# Mutating a minibinder against a PHP domain-containing protein

The surface covered by the binder is a largely helical patch on a PHP domain-containing protein from a Chloroflexota bacterium. It combines small side chains and exposed backbone with proline rings, aromatic residues and an arginine.

Target sequence: MTDRPDLRESEVHVLGLGVDPDDERLEATLALQRDRRRARFDLMVGRLASIGRPIDDALEALPATGDDDALGRPRVARAMIAKGYVTSVEEAFDRYLSRGRPGYVSREGLGPIAAIGAIRAAGGLASLAHFAEAPYHPEVIRELQEAGLGGLEVYYRTFDAPTVATMKAVASSFGLVATGGTDYHGDQETYGEAHACLDVPQVVGDRVRAVLGR

Starting binder, 93 residues: SSSLEDVKKSIDEVKISEKKAMQIVKIFLYNYKRRPREDFLFNLAEFIEDVKNEKLREKLFKLVEKHLSKEDVEKLKKKLEEVKKEKKKEKSQ

All structures are models, and every effect on binding comes from calculation rather than experiment. Each variant is built from, and compared with, the working design, meaning the best so far. Mutations are always in the binder.

## 1. Ile27Val + Asn31Gln

In the binder's second helix, Ile27 rests against target Pro135, Pro138 and Phe174, while Asn31 hydrogen-bonds to the backbone of target Ser173. Predicted affinity decreases sharply, and no reliable complex emerges. Shortening the hydrophobic side chain or lengthening the amide could each spoil a close fit.

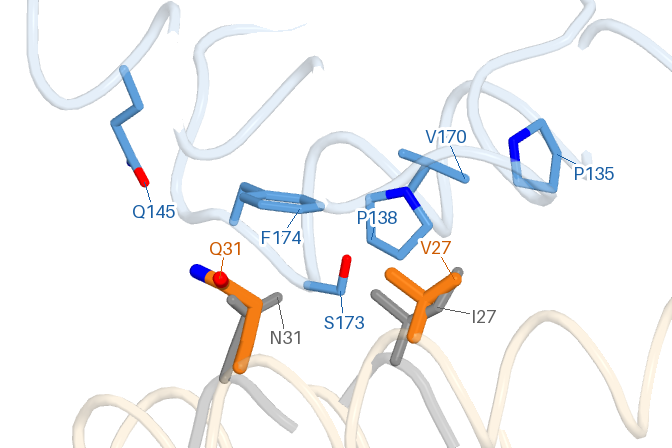
Ile27Val + Asn31Gln near target Pro135, Pro138, Ser173 and Phe174, with old side chains gray, new ones orange and target residues blue. Each close-up shows one of several predicted models, with close polar atoms joined by dashes; some don't hold up in repeat predictions, and the text doesn't count them.

## 2. Ile16Leu + Ile24Met

Ile16, in a loop, contacts target Ala165; Ile24, in the second helix, covers target Thr166 and Ala169. The variant is a poorer predicted binder. Leu16 only grazes the target, and although Met24 extends to target Pro135, binder Ile27 loses target Phe174. Looser packing may outweigh a new hydrogen bond from binder Asn31 to target Ser173.

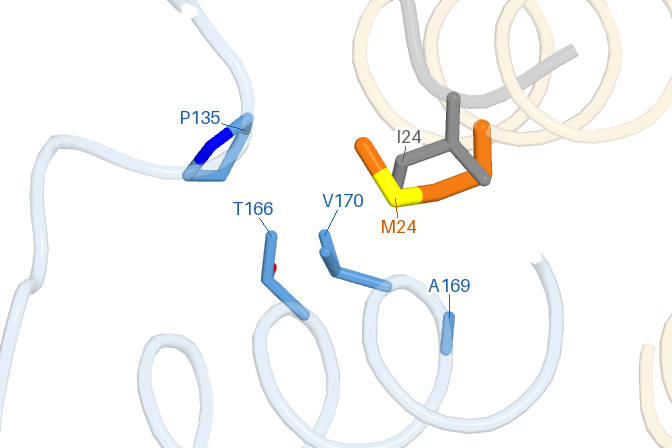
Ile24Met beside target Pro135, Thr166 and Ala169.

## 3. Arg34His

Arg34, in the second helix, lies against target Arg142. Predicted affinity is essentially unchanged. His34 makes no lasting contact, and binder Tyr30 loses its hydrogen bond to target Arg142, suggesting that neither interaction contributes much.

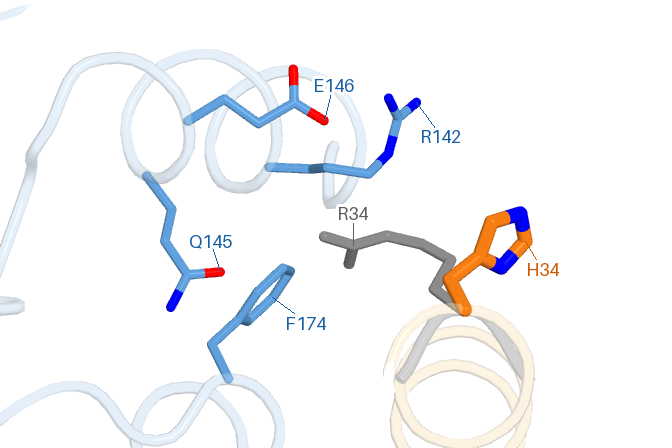
Arg34His with target Arg142, Gln145 and Glu146.

## 4. Lys20Ile + Phe28Ser

Both positions are in the second helix, where Lys20 brushes target Tyr136 and Thr166, and Phe28 lies over target Ser172 and Ser173. The predicted effect is strongly negative, with no dependable binding geometry. Losing the broad phenyl ring is a plausible cause, though this pair alone cannot establish it.

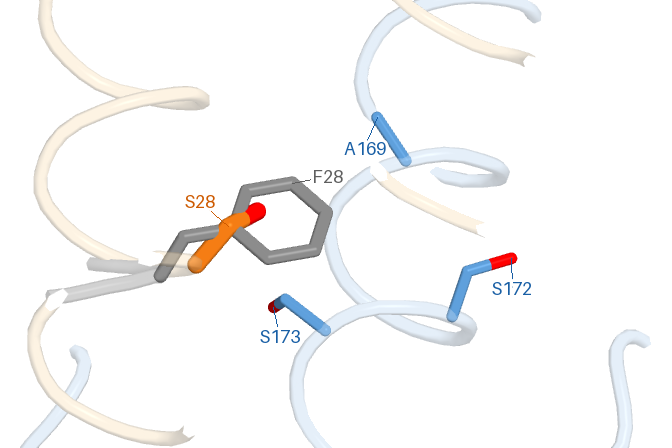
Phe28Ser near target Ala169, Ser172 and Ser173.

## 5. Ile24Lys + Arg34Lys

Ile24 meets target Thr166 and Ala169, and Arg34 meets target Arg142. Together the mutations are predicted to diminish binding greatly, leaving the binder's placement uncertain. Since position 34 tolerates histidine, suspicion falls on Lys24, which would put a charge against the target's methyl groups.

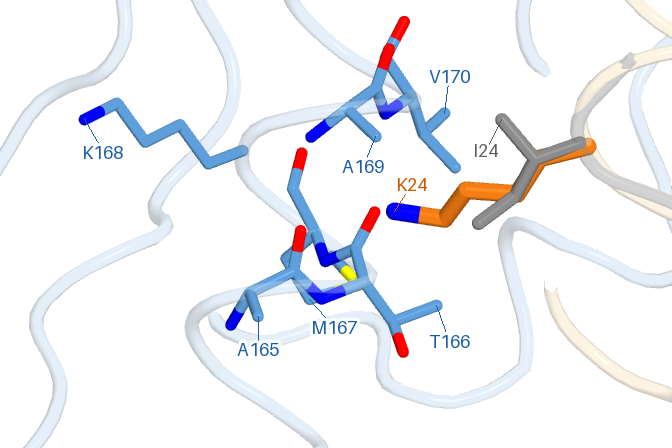
Ile24Lys, overlaid on the earlier design's pose, among target Ala165, Thr166, Ala169 and Val170.

## 6. Asn31Leu + Asn43Ser

Asn31 and the third helix's Asn43 hydrogen-bond to the target backbone at Ser173 and Ser172, respectively. This variant is predicted to bind far more weakly. It adopts a different pose, with Leu31 against target Thr190 and Ser43 bonded to target Tyr184 and the Ala178 backbone. Leucine's side chain cannot hydrogen-bond and serine's is short, so the original site probably loses its polar anchors.

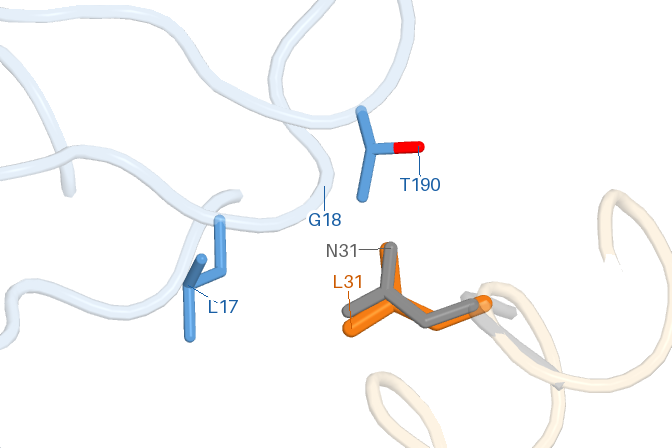
Asn31Leu, with the old binder overlaid on the new pose, near target Leu17, Gly18 and Thr190.

## 7. Phe28Tyr

This mutation adds a hydroxyl to the ring covering target Ser172 and Ser173. Predicted affinity decreases steeply. Tyr28 retains both contacts, but binder Asn31 no longer nestles against target Ser173, and binder Arg34 approaches the like-charged target Arg142. These modest changes do not fully explain the loss; the hydroxyl may be difficult to accommodate.

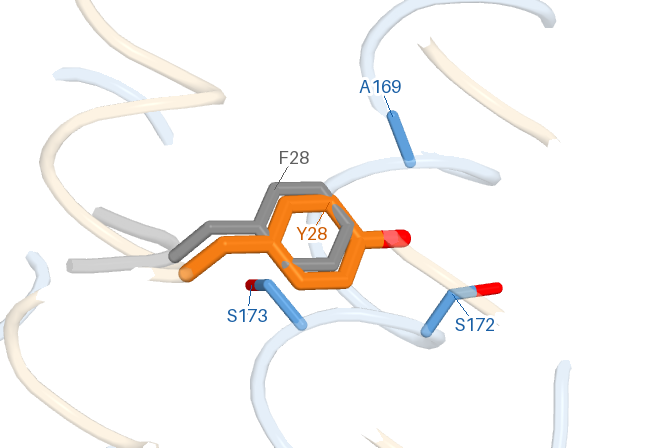
Phe28Tyr over target Ala169, Ser172 and Ser173.

## 8. Ile27Phe + Phe28Tyr

Ile27 sits among target Pro135, Pro138 and Phe174, next to Phe28 on target Ser172 and Ser173. The result is a much poorer predicted binder without a credible docked arrangement. Phe27 might crowd the prolines, but Tyr28 alone already produces a large predicted loss.

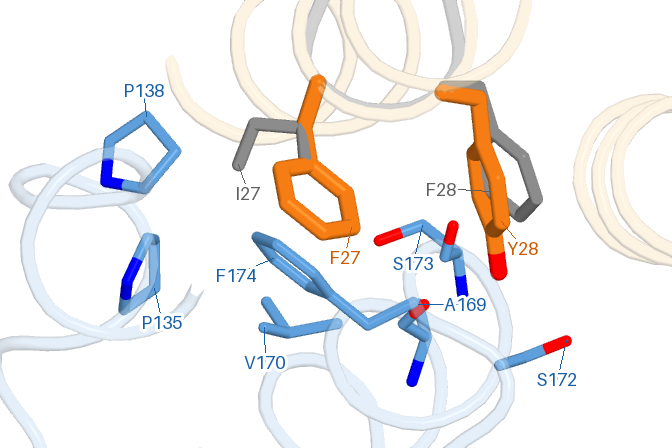
Ile27Phe + Phe28Tyr, overlaid on the earlier design's pose, with target Pro135, Pro138, Ser172, Ser173 and Phe174.

## 9. Lys20Ile

Lys20 makes only glancing contact with target Tyr136 and Thr166. The mutation is predicted to boost binding, and this variant becomes the working design. Ile20 settles against both residues, probably because a branched hydrocarbon suits the aromatic ring and threonine methyl better than a flexible, charged chain. This also points to Phe28Ser as the liability in variant 4.

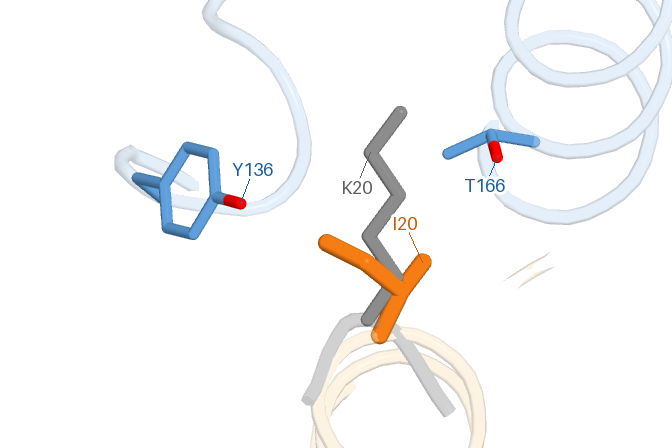
Lys20Ile between target Tyr136 and Thr166.

## 10. Phe28Met + Phe47Ile

Phe28 covers target Ser172 and Ser173, while Phe47, in the third helix, contacts target Ala169. The predicted effect is severely negative, and the modelled complex is unreliable. Flat rings may cover these small residues better than aliphatic chains do, although the two mutations cannot be separated.

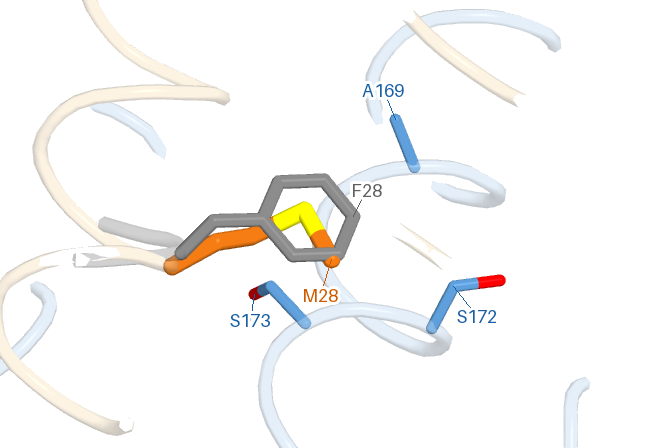
Phe28Met, overlaid on the earlier design's pose, near target Ala169, Ser172 and Ser173.

## 11. Asp39Glu

Asp39, in the third helix, has no persistent target contact. Predicted binding stays about level. Glu39 also remains clear of the target, so lengthening this acid presumably leaves the interface undisturbed.

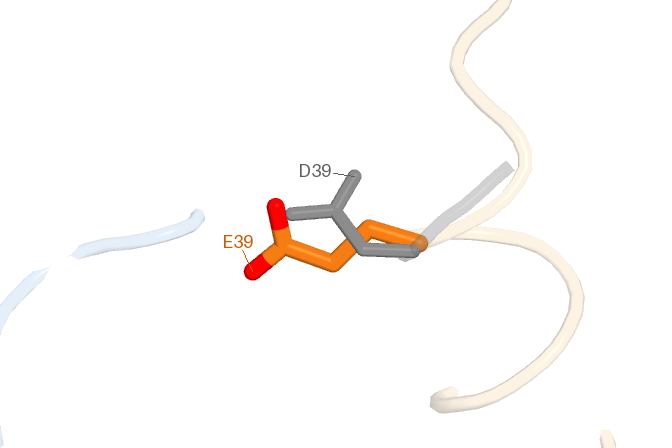
Asp39Glu, with no target residue near enough to draw.

## 12. Phe40Arg

Phe40, in the third helix, leans on target Phe174. The predicted effect is neutral, and the working design keeps phenylalanine. Arg40 merely skims target Ser173 and Phe174, which suggests that the aromatic pairing is dispensable.

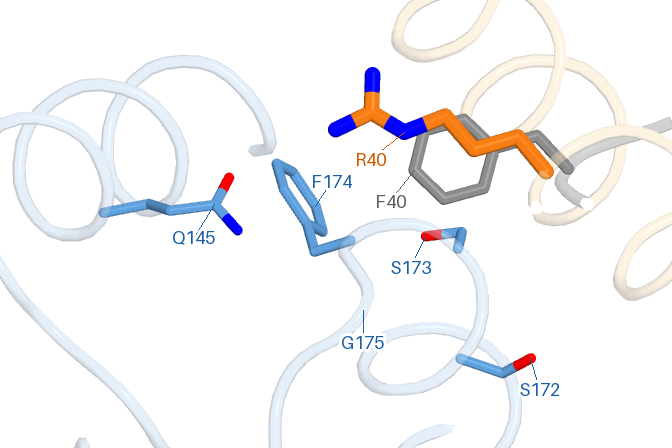
Phe40Arg near target Gln145, Ser173 and Phe174.

## 13. Asn43Thr

Asn43 fits against target Ser172 and hydrogen-bonds to its backbone. This single mutation is predicted to diminish binding substantially. Thr43 loses the bond and scarcely reaches the serine. Like serine in variant 6, threonine is apparently too short to replace the amide.

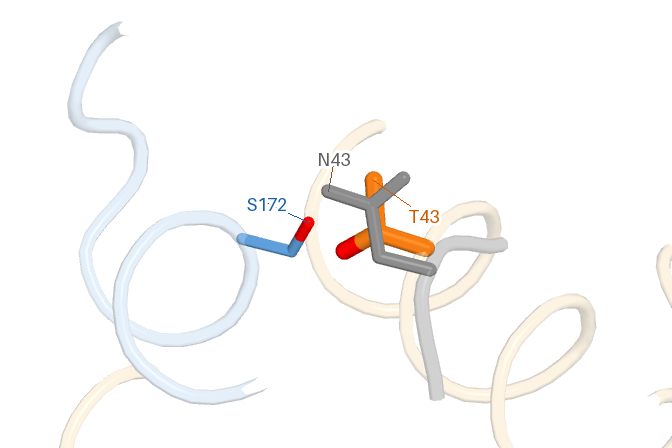
Asn43Thr facing target Ser172.

## 14. Ile24Leu + Tyr30Gly

Ile24 contacts target Thr166 and Ala169; Tyr30, in the same helix, touches target Pro138 and hydrogen-bonds to target Arg142. Predicted affinity holds roughly steady, and the pair is not adopted. Leu24 preserves isoleucine's contacts, whereas Gly30 makes no lasting ones. Unless the effects cancel, leucine is an adequate substitute and the tyrosine adds little.

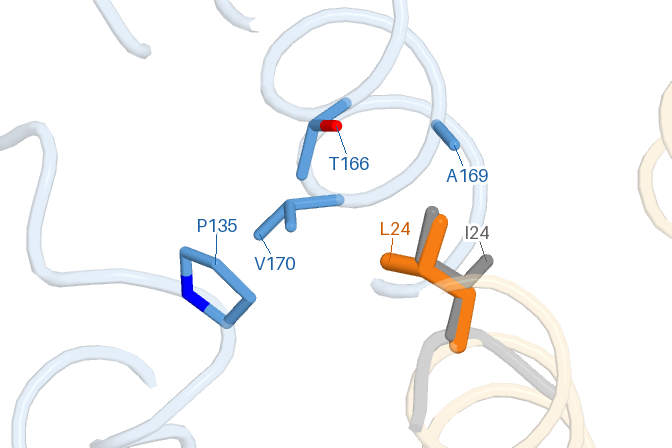
Ile24Leu beside target Thr166, Ala169 and Val170.

## 15. Leu4Glu + Phe40Leu

Leu4, in the first helix, has no sustained target contact, while Phe40 adjoins target Phe174. The variant is predicted to bind more tightly and becomes the working design. Glu4 stays off the interface, and Leu40 keeps the contact with target Phe174. The pose shifts, and binder Asn31 replaces Tyr30 as the hydrogen-bond partner of target Arg142. The smaller leucine may permit better seating, but neither mutation is tested alone.

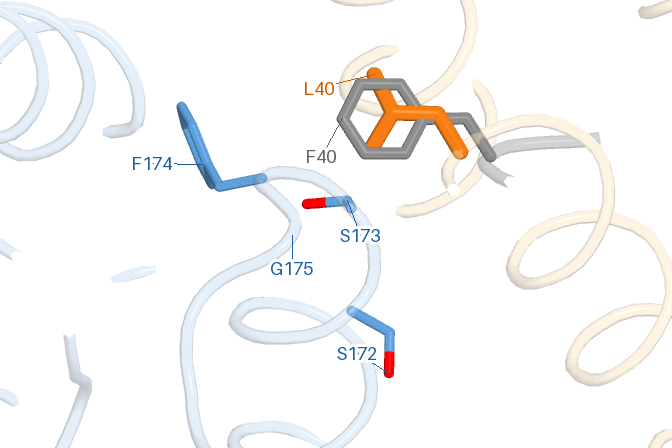
Phe40Leu near target Ser173, Phe174 and Gly175.

## 16. Gln23Trp

Gln23, in the second helix, hydrogen-bonds to the backbone of target Pro135. Predicted affinity decreases, so glutamine stays. Trp23 maintains the bond, but the pose moves: binder Ile20 loses target Tyr136, and target Arg142 bonds to binder Tyr30 again instead of Asn31. The bulky indole seems to displace useful neighboring contacts.

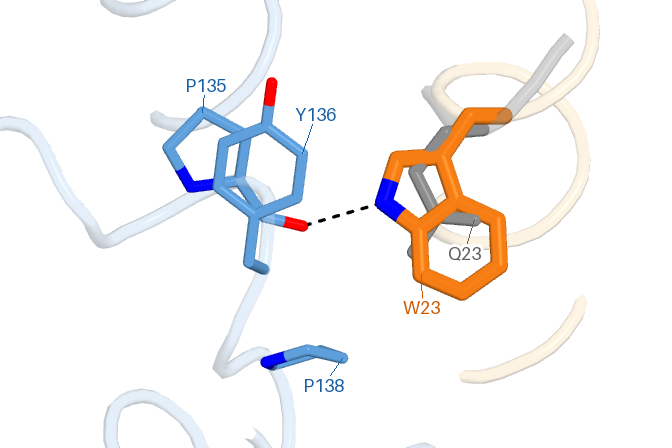
Gln23Trp with target Pro135, Tyr136 and Pro138.

## The final design and what the target favors

The best design is variant 15, carrying Leu4Glu + Lys20Ile + Phe40Leu. It is a far better predicted binder than the starting design, with a confidently modelled interface.

Final sequence: SSSEEDVKKSIDEVKISEKIAMQIVKIFLYNYKRRPREDLLFNLAEFIEDVKNEKLREKLFKLVEKHLSKEDVEKLKKKLEEVKKEKKKEKSQ

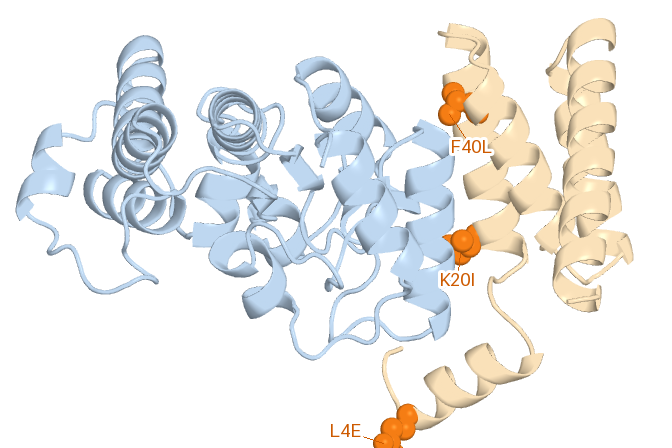
The final complex, with the target pale blue, the binder pale orange and side chains that differ from the start as orange spheres.

The predictions favor hydrophobic side chains of fitting size along the binder's second helix: isoleucine at 20 against target Tyr136 and Thr166, isoleucine or leucine at 24 over target Thr166 and Ala169, and phenylalanine at 28 across target Ser172 and Ser173. Binder Ile16, Ile27 and Phe47 complete the packing and appear worth retaining, though they are changed only in pairs.

Around these, the models favor amides that reach the target backbone: binder Gln23 to Pro135, Asn31 to Ser173 and Asn43 to Ser172. Of the asparagines, Asn43 has the more direct support. Binder positions 30, 34, 39 and 40 appear more permissive, with leucine at 40 present in the best design.

The changes to avoid, according to the predictions, are replacing binder Phe28, even with tyrosine, shortening Asn43, placing a bulky ring at 23 and, probably, burying a charge at 24.